# Substitutions in a minibinder against a Pseudoteredinibacter YybH family protein

Target, the YybH family protein or a domain of it: MKMLKMITISAMTFLLGSSLAFAELTLHQTIDKHNNVLAEAIMQGDIERLSDSHAYTDDAYVYAPSTPTVHGKENIREFWEGVIQAGAKHVSLEIHDVHNSGELAYAVGTLRFVDTSGQASDSRYLLVFKKDGEQWKLHLDMWTPSVTSK

Starting minibinder, 67 residues: DDDDDDFDDDDLEEWQKDAVDHLKELFKEAGVDLGEVLELVRRNYPDNDDFFEYIGYRLEEAVEEQQ

Predicted structure:
């Protein structure tokens, strides 16, 4: 009976990693961090969470519905500050698939957004990350409403 | 023309077309296997979302160009 062998191995790996002072975030963890930081910032109206804006590359792009393309990390910070200021009743993101190839990684998923008036929308996103040193930084950030869905 | 193809881009916003052009060029420059990207997109978004269908169309076109 090979019960719980996997659980033990996972626990030992985490403990060893923490004792080495630093461990690189996995690609999935990096995407979860981006998604959670933005979702919580918007729902709580907490602009200070954008202190993690270093997660974008310096020359990153945001491609968003009915909005001029946002280019550059500082402009992207201003864009998100506007979204956080507007707020939302609900923001949830789901990662569907993640893959990396060399120094690039890409992920697809979904977003549900309920604005402060109660209007709900669903969107599909595609993210492209670049590896910068030992970190994955978001380089292309794009989403679109699922307007053709039934 | 009401008999739309799967990839009629008249309904796409300019930012969507720009995003797909940028995505394609970025992956080509990095030497990413566009066929793998295409498969990821299509298996996760198999329904009729115009933007993601357009991504699939443009990636498929780019894959043929690499051959």
């Amino acid at each position: 009976m090979k019960m719980l062998k996997m659980i033990t191995i996972s626990a030992m790996t985490f403990l060893l990693g923490s004792s080495l002072a630093f461990a690189e975030l996995t690609l999935h963890q990096t995407i979860d961090k981006h998604n959670n930081v933005l979702a919580e910032a918007i729902m709580q109206g907490d602009i200070e969470r954008l202190s993690d804006s270093h997660a974008y590359t310096d020359d990153a792009y945001v491609y968003a519905p009915s909005t001029p393309t946002v280019h550059g990390k500082e402009n992207i910070r201003e864009f998100w500050e506007g979204v956080i200021q507007a707020g939302a009743k609900h923001v949830s993101l789901e990662i569907h698939d993640v893959h990396n190839s060399g120094e690039l990684a890409y992920a697809v998923g979904t977003l549900r957004f309920v604005d402060t008036s109660g209007q709900a929308s669903d969107s599909r996103y595609l993210l492209v990350f670049k590896k910068d040193g030992e970190q994955w930084k978001l380089h292309l950030d794009m989403w679109t409403p699922s307007v053709t869905s039934k | 023309d009401d008999d739309d193809d799967d990839f009629d881009d008249d309904d796409l916003e300019e930012w969507q077309k720009d995003a797909v052009d940028h995505l394609k060029e970025l992956f080509k420059e990095a030497g990413v296997d566009l066929g793998e990207v295409l498969e990821l997109v299509r298996r996760n978004y198999p329904d009729n979302d115009d933007f993601f269908e357009y991504i699939g169309y443009r990636l498929e076109e780019a894959v043929e160009e690499q051959q």

The site is largely a strand surface, with hydrophobic side chains such as Tyr63, Leu104, Tyr106, Val108, Leu126, Leu140 and Met142 accompanied by charged Asp97 and Arg124. The binder engages it with three helices and their connecting loops. All structures and changes in binding described here are computed, not measured.

## p.Asn48Asp

The p.Asn48Asp mutant leaves predicted binding essentially unchanged. In the binder's loop, Asn48 has no stable partner, whereas Asp48 forms a salt bridge with target Arg124. Binder Asp47 already pairs with that arginine, so a second carboxylate may add little.

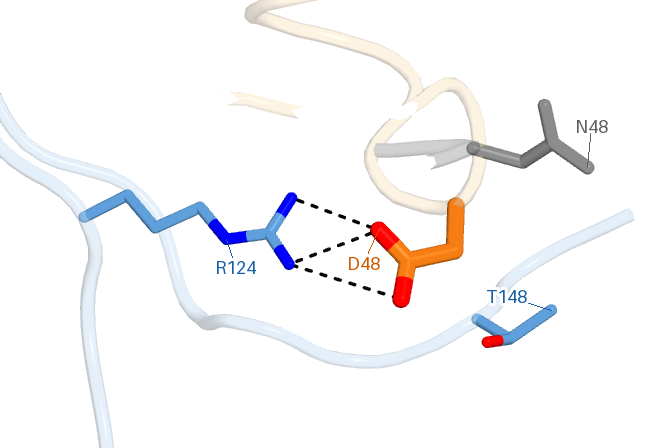
The p.Asn48Asp substitution near target Arg124 and Thr148, with the old side chain gray, the new one orange and target residues blue. The close-ups each come from a single predicted structure, whose polar contacts are dashed; only those that persist from model to model count as bonds in the text.

## p.Leu23Val

In helix 1, p.Leu23Val is expected to hurt. Leucine rests against target Leu126, while valine contacts Met142 instead. The shorter side chain probably cannot fill the same hydrophobic space.

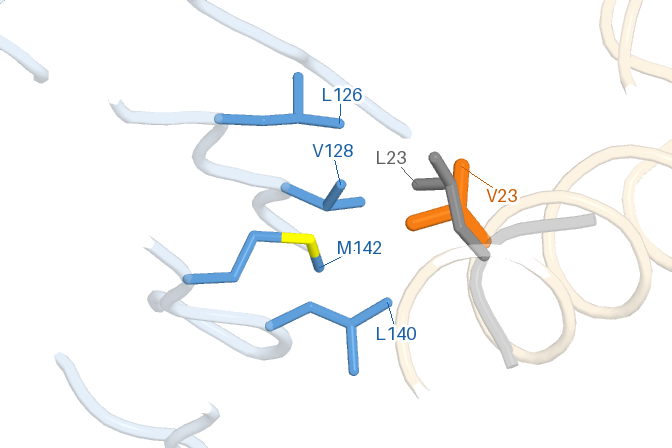
The p.Leu23Val substitution with target Leu126, Val128, Leu140 and Met142.

## p.Glu36Tyr and p.Asn48Ser

Together, p.Glu36Tyr and p.Asn48Ser have no clear effect in silico. In helix 2, Glu36 only grazes target His99 and Tyr106, whereas Tyr36 lies against Ser101 and Tyr106. Ser48 adds a hydrogen bond to target Arg124. Other contacts shift both ways, including the loss of binder Phe52's contact with target Thr144, so gains and losses may cancel.

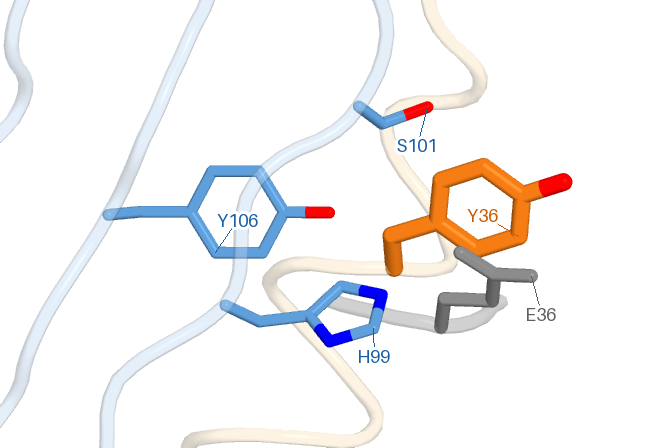
The p.Glu36Tyr substitution with target His99, Ser101 and Tyr106.

## p.Leu23Arg and p.Val37Phe

Combining p.Leu23Arg and p.Val37Phe gives a large predicted loss. Originally, Leu23 meets target Leu126, and Val37 in helix 2 meets target Tyr106. The mutant cannot be placed reliably on the target, so its contacts are unknown. A buried charge, an oversized ring or both could be responsible.

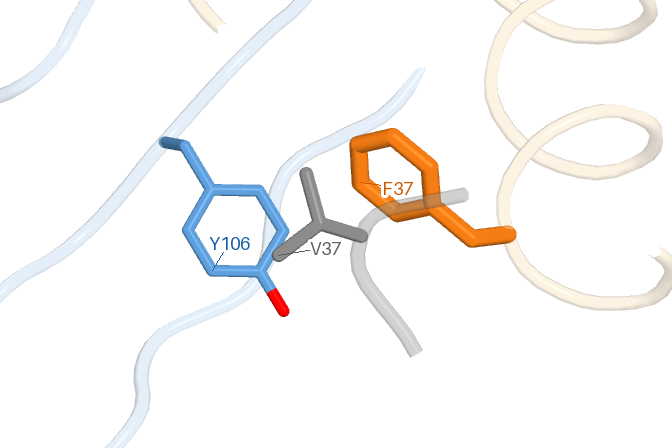
The p.Val37Phe substitution beside target Tyr106, with the mutant superimposed on the earlier design's pose.

## p.Val32Gln and p.Phe51His

Predicted affinity holds roughly steady with p.Val32Gln and p.Phe51His. In the loop after helix 1, Gln32 keeps valine's contacts with target Ser101 and Leu104. In helix 3, His51 gives up phenylalanine's packing against target Met142 and Thr144, only brushing Thr144, Pro145 and Ser146. A new hydrogen bond from binder Glu36 to target Tyr106 may partly compensate.

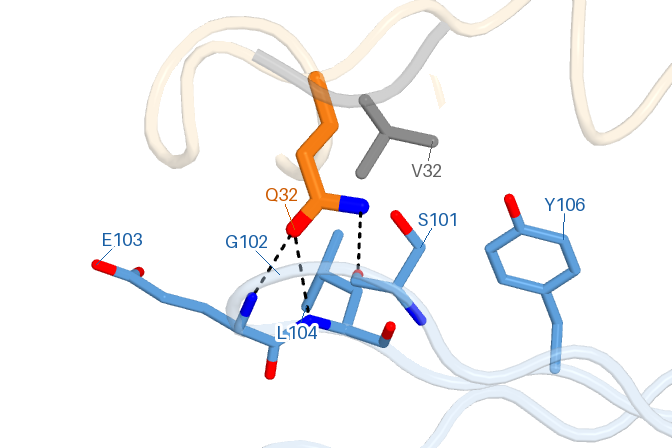
The p.Val32Gln substitution with target Ser101, Gly102, Glu103, Leu104 and Tyr106.

## p.Arg43Glu and p.Tyr45Phe

The mutant carrying p.Arg43Glu and p.Tyr45Phe underperforms in silico. In helix 2, Arg43's salt bridge with target Asp97 gives way to two neighboring negative charges. In the following loop, Phe45 retains contact with target Val108 and Arg124 but lacks tyrosine's hydrogen bonds to the Gly109 and Tyr125 backbone. Repulsion is a plausible cause, although the substitutions are not separated.

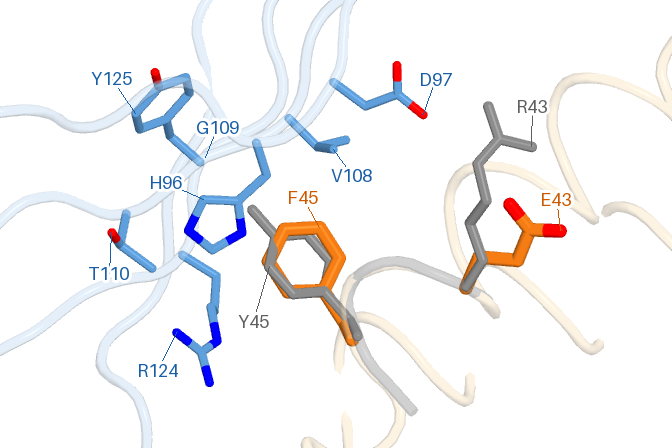
The p.Arg43Glu and p.Tyr45Phe substitutions with target Asp97, Val108, Gly109, Arg124 and Tyr125.

## p.Val32Leu

Predicted affinity decreases with p.Val32Leu. Both side chains touch target Ser101 and Leu104, so local contacts do not explain the result. Farther away, binder Phe52 loses target Leu126 and binder Pro46 gains Arg124, suggesting that leucine slightly changes how the binder sits.

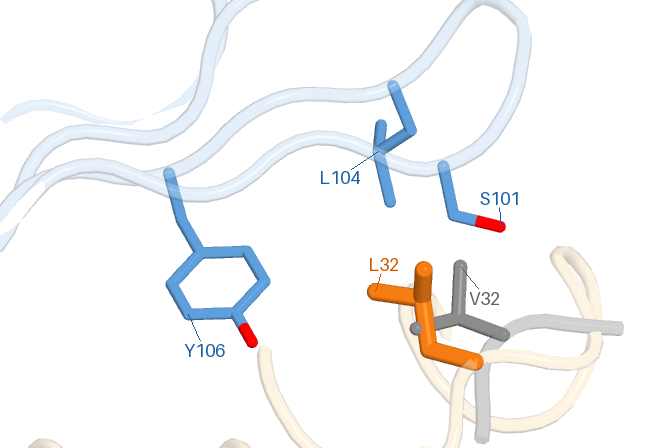
The p.Val32Leu substitution with target Ser101, Leu104 and Tyr106.

## p.Glu13Lys

With p.Glu13Lys, predicted binding is about the same. Glu13, in the loop before helix 1, only skims target Pro65 and Ser66, and lysine finds no lasting partner. This position seems too peripheral for its charge to matter.

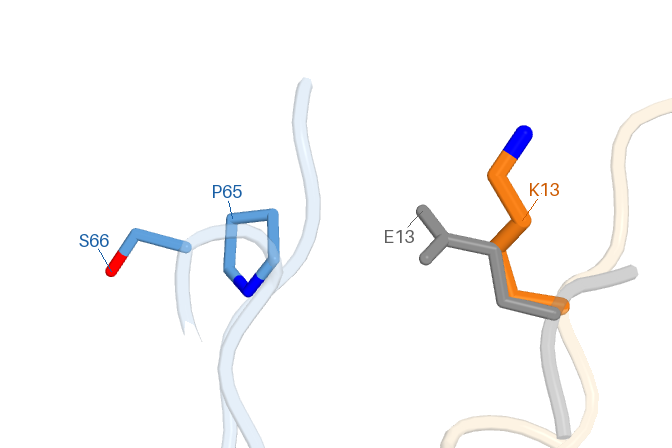
The p.Glu13Lys substitution near target Pro65 and Ser66.

## p.Phe51Met

The p.Phe51Met mutant performs comparably to the best design so far in silico. Methionine preserves phenylalanine's contacts with target Met142 and Thr144, suggesting that this patch does not require an aromatic ring.

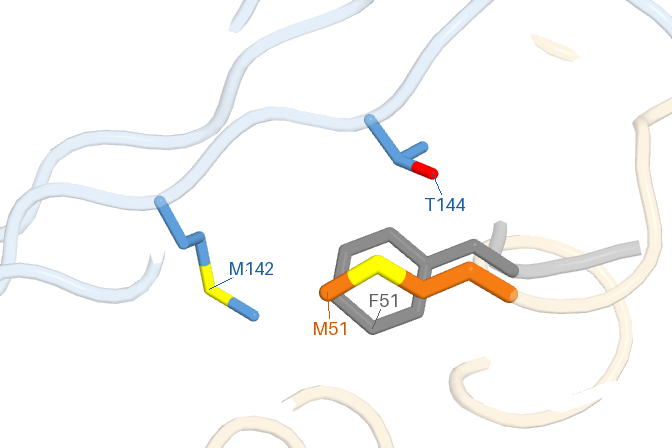
The p.Phe51Met substitution with target Met142 and Thr144.

## p.Leu40Ile

In helix 2, p.Leu40Ile brings neither a clear predicted gain nor a loss. Isoleucine keeps target Asp97 and Tyr106 but trades Val108 for His99, apparently an even exchange. The starting sequence remains the best design so far.

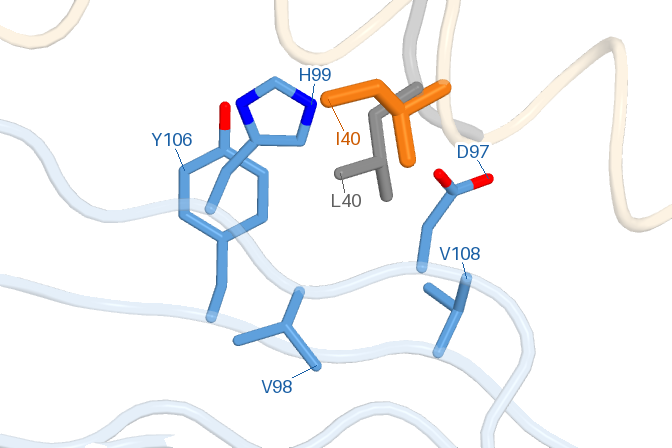
The p.Leu40Ile substitution with target Asp97, His99, Tyr106 and Val108.

## p.Leu40Met and p.Gly56Ala

Predicted binding is improved by p.Leu40Met with p.Gly56Ala, and both are carried forward. Flexible Met40 keeps leucine's contacts with target Asp97, Tyr106 and Val108 while also reaching His99, and binder Val32 gains target Tyr106. Neither glycine nor alanine at position 56 makes a steady target contact, but alanine generally favors helices and may stabilize helix 3. Either substitution could account for the gain.

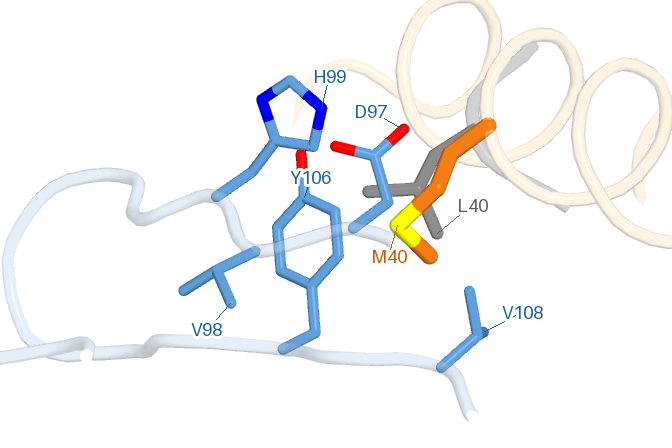
The p.Leu40Met substitution with target Asp97, His99, Tyr106 and Val108.

## p.Asn48Asp with Met40 and Ala56 present

On this background, p.Asn48Asp again leaves predicted affinity about level and is not retained. Aspartate bridges to target Arg124 where asparagine has no stable partner, but the exposed ion pair may barely repay the cost of displacing water.

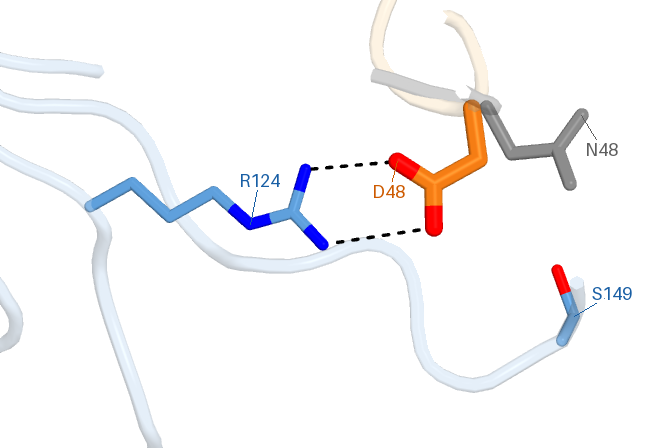
The p.Asn48Asp substitution near target Arg124 and Ser149.

## p.Leu26Met and p.Val32Ala

The pair p.Leu26Met and p.Val32Ala produces a predicted loss. In helix 1, Leu26 contacts target Leu104 and Leu140, whereas Met26 keeps Leu140 and swaps Leu104 for Val128, Lys130 and His139. Ala32 loses valine's hold on target Leu104 and Tyr106 and scarcely reaches Ser101. Both substitutions withdraw from Leu104, which may outweigh methionine's wider reach.

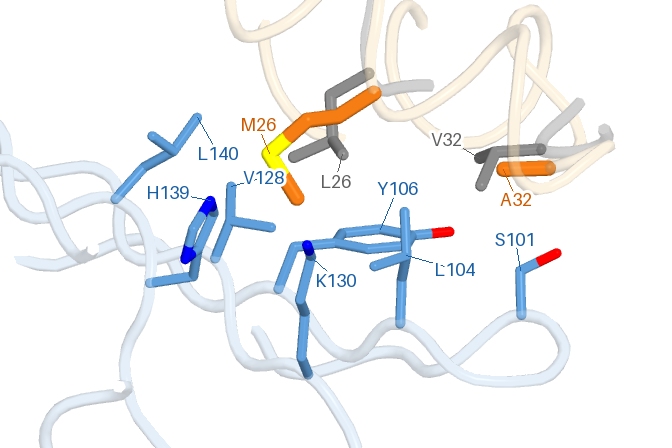
The p.Leu26Met and p.Val32Ala substitutions with target Ser101, Leu104, Tyr106, Val128, Lys130, His139 and Leu140.

## p.His22Ser

Predicted binding is reduced by p.His22Ser in helix 1. Serine retains the hydrogen bond to target Tyr63 and the contact with Leu140, but loses histidine's contact with Tyr61. The ring therefore seems to contribute packing that a small hydroxyl side chain cannot replace.

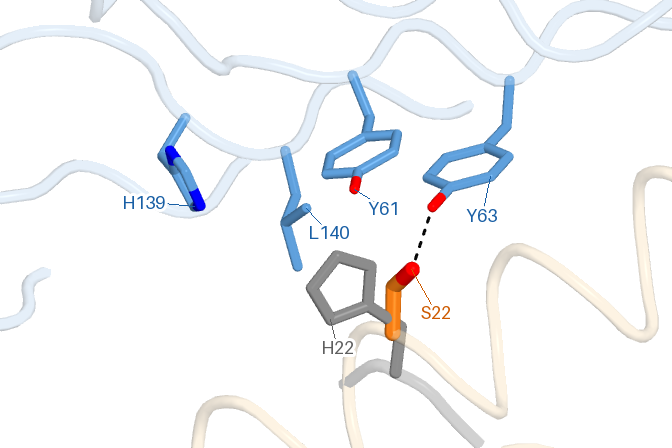
The p.His22Ser substitution with target Tyr61, Tyr63, His139 and Leu140.

## p.Leu26Thr

The p.Leu26Thr mutant outperforms the best design so far in silico and replaces it. Threonine contacts target Leu104 and Leu140, as leucine does, while binder Leu23 gains target Met142. The smaller side chain may let helix 1 settle more closely against the strands.

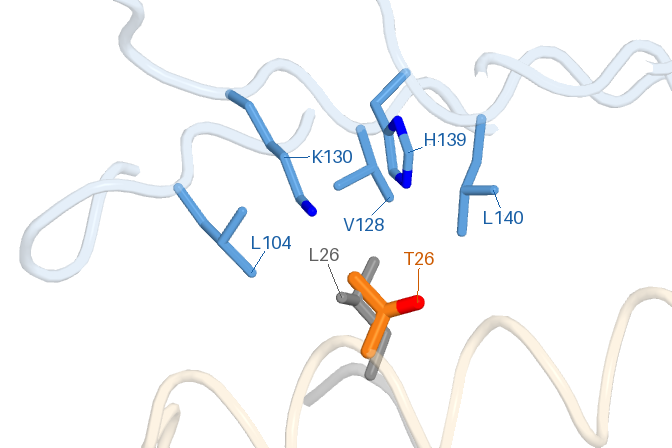
The p.Leu26Thr substitution with target Leu104, Val128, Lys130, His139 and Leu140.

## p.Tyr45Leu

Predicted affinity increases with p.Tyr45Leu, which is also kept. Leucine gives up tyrosine's packing against target Val108 and its hydrogen bonds to the Gly109 and Tyr125 backbone, and only lightly touches Arg124. Its binder neighbors engage instead: Asn44 makes a backbone hydrogen bond with target Arg124, Pro46 lies against that arginine, and Asp49 meets target Thr144. Removing the ring, which the earlier phenylalanine retains, may let the whole loop fit better.

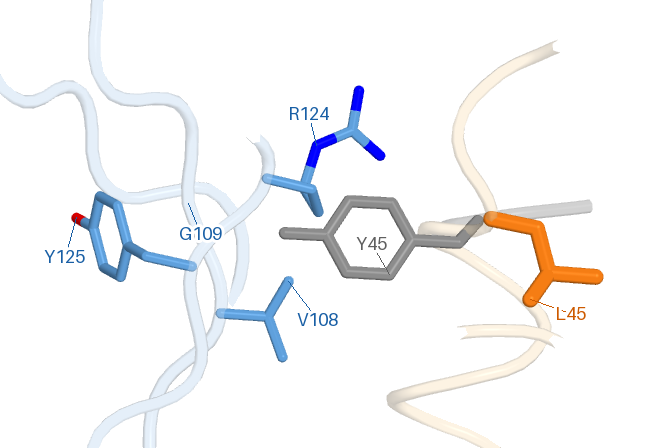
The p.Tyr45Leu substitution with target Val108, Gly109, Arg124 and Tyr125.

## p.Phe52Tyr

In helix 3, p.Phe52Tyr is expected to hurt and is not adopted. Phenylalanine nestles among target Val108, Arg124, Tyr125, Leu126 and Thr144. Tyrosine hydrogen-bonds to the Tyr125 backbone but loses packing with Tyr125 and Leu126, while binder Val32 and Met40 lose target Tyr106 and Val108, respectively. Accommodating the hydroxyl probably disturbs a close fit.

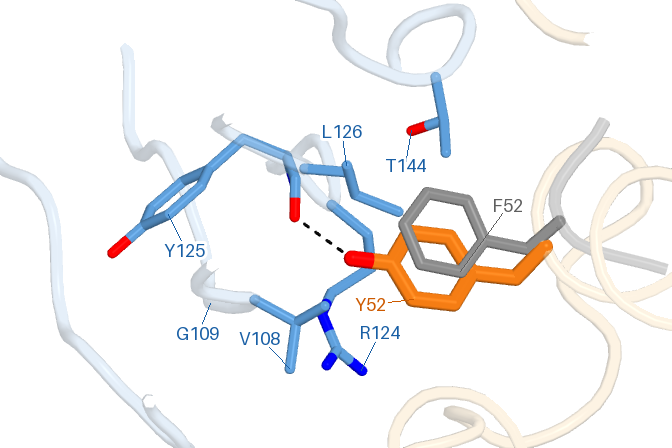
The p.Phe52Tyr substitution with target Val108, Gly109, Arg124, Tyr125, Leu126 and Thr144.

## The resulting design

The best design overall carries p.Leu26Thr, p.Leu40Met, p.Tyr45Leu and p.Gly56Ala. It shows a large predicted gain over the start, and its interface is modelled with confidence.

Final sequence: DDDDDDFDDDDLEEWQKDAVDHLKETFKEAGVDLGEVLEMVRRNLPDNDDFFEYIAYRLEEAVEEQQ

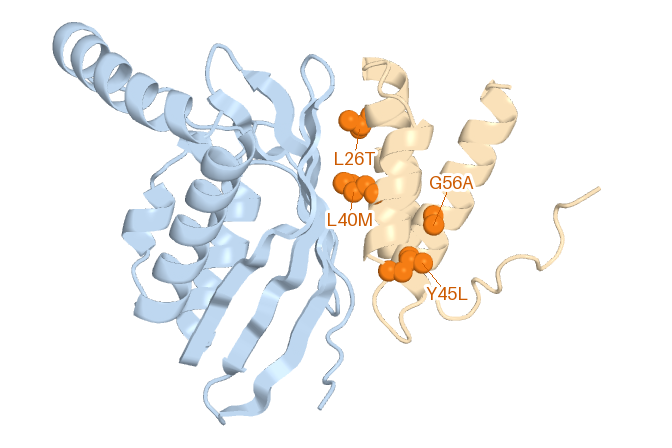
The whole final complex, with the target pale blue, the binder pale orange and side chains that differ from the start as orange spheres.

## What the predictions favor at this site

The predictions favor close hydrophobic packing across the target's strands. Target Leu126 appears best served by leucine at binder position 23 and phenylalanine at 52, while histidine at 22 both covers target Tyr61 and hydrogen-bonds to Tyr63. Binder Trp15, Ala19 and Phe27, never varied here, extend the packing over target Tyr63, Met142, Leu104 and Tyr106.

Around target Leu104, Tyr106 and Leu140, compact side chains do well: threonine at binder position 26 and valine at 32. Methionine at 40 spans target His99 to Val108, though its benefit cannot be separated from that of alanine at 56. Near target Asp97, binder Arg43 and Asn44 supply complementary polar groups. Near target Arg124, leucine is favored over tyrosine at binder position 45, apparently because it lets the loop engage. Binder positions 13, 48 and 51 tolerate the substitutions tried.

The predictions argue against shrinking binder residues 22 or 23, leucine at 32 and a hydroxyl on the ring at 52. Paired substitutions also caution, less conclusively, against arginine at 23, phenylalanine at 37, methionine at 26, alanine at 32 and a negative charge facing target Asp97. An added salt bridge or hydrogen bond does not by itself improve predicted binding, and is best avoided where it costs packing.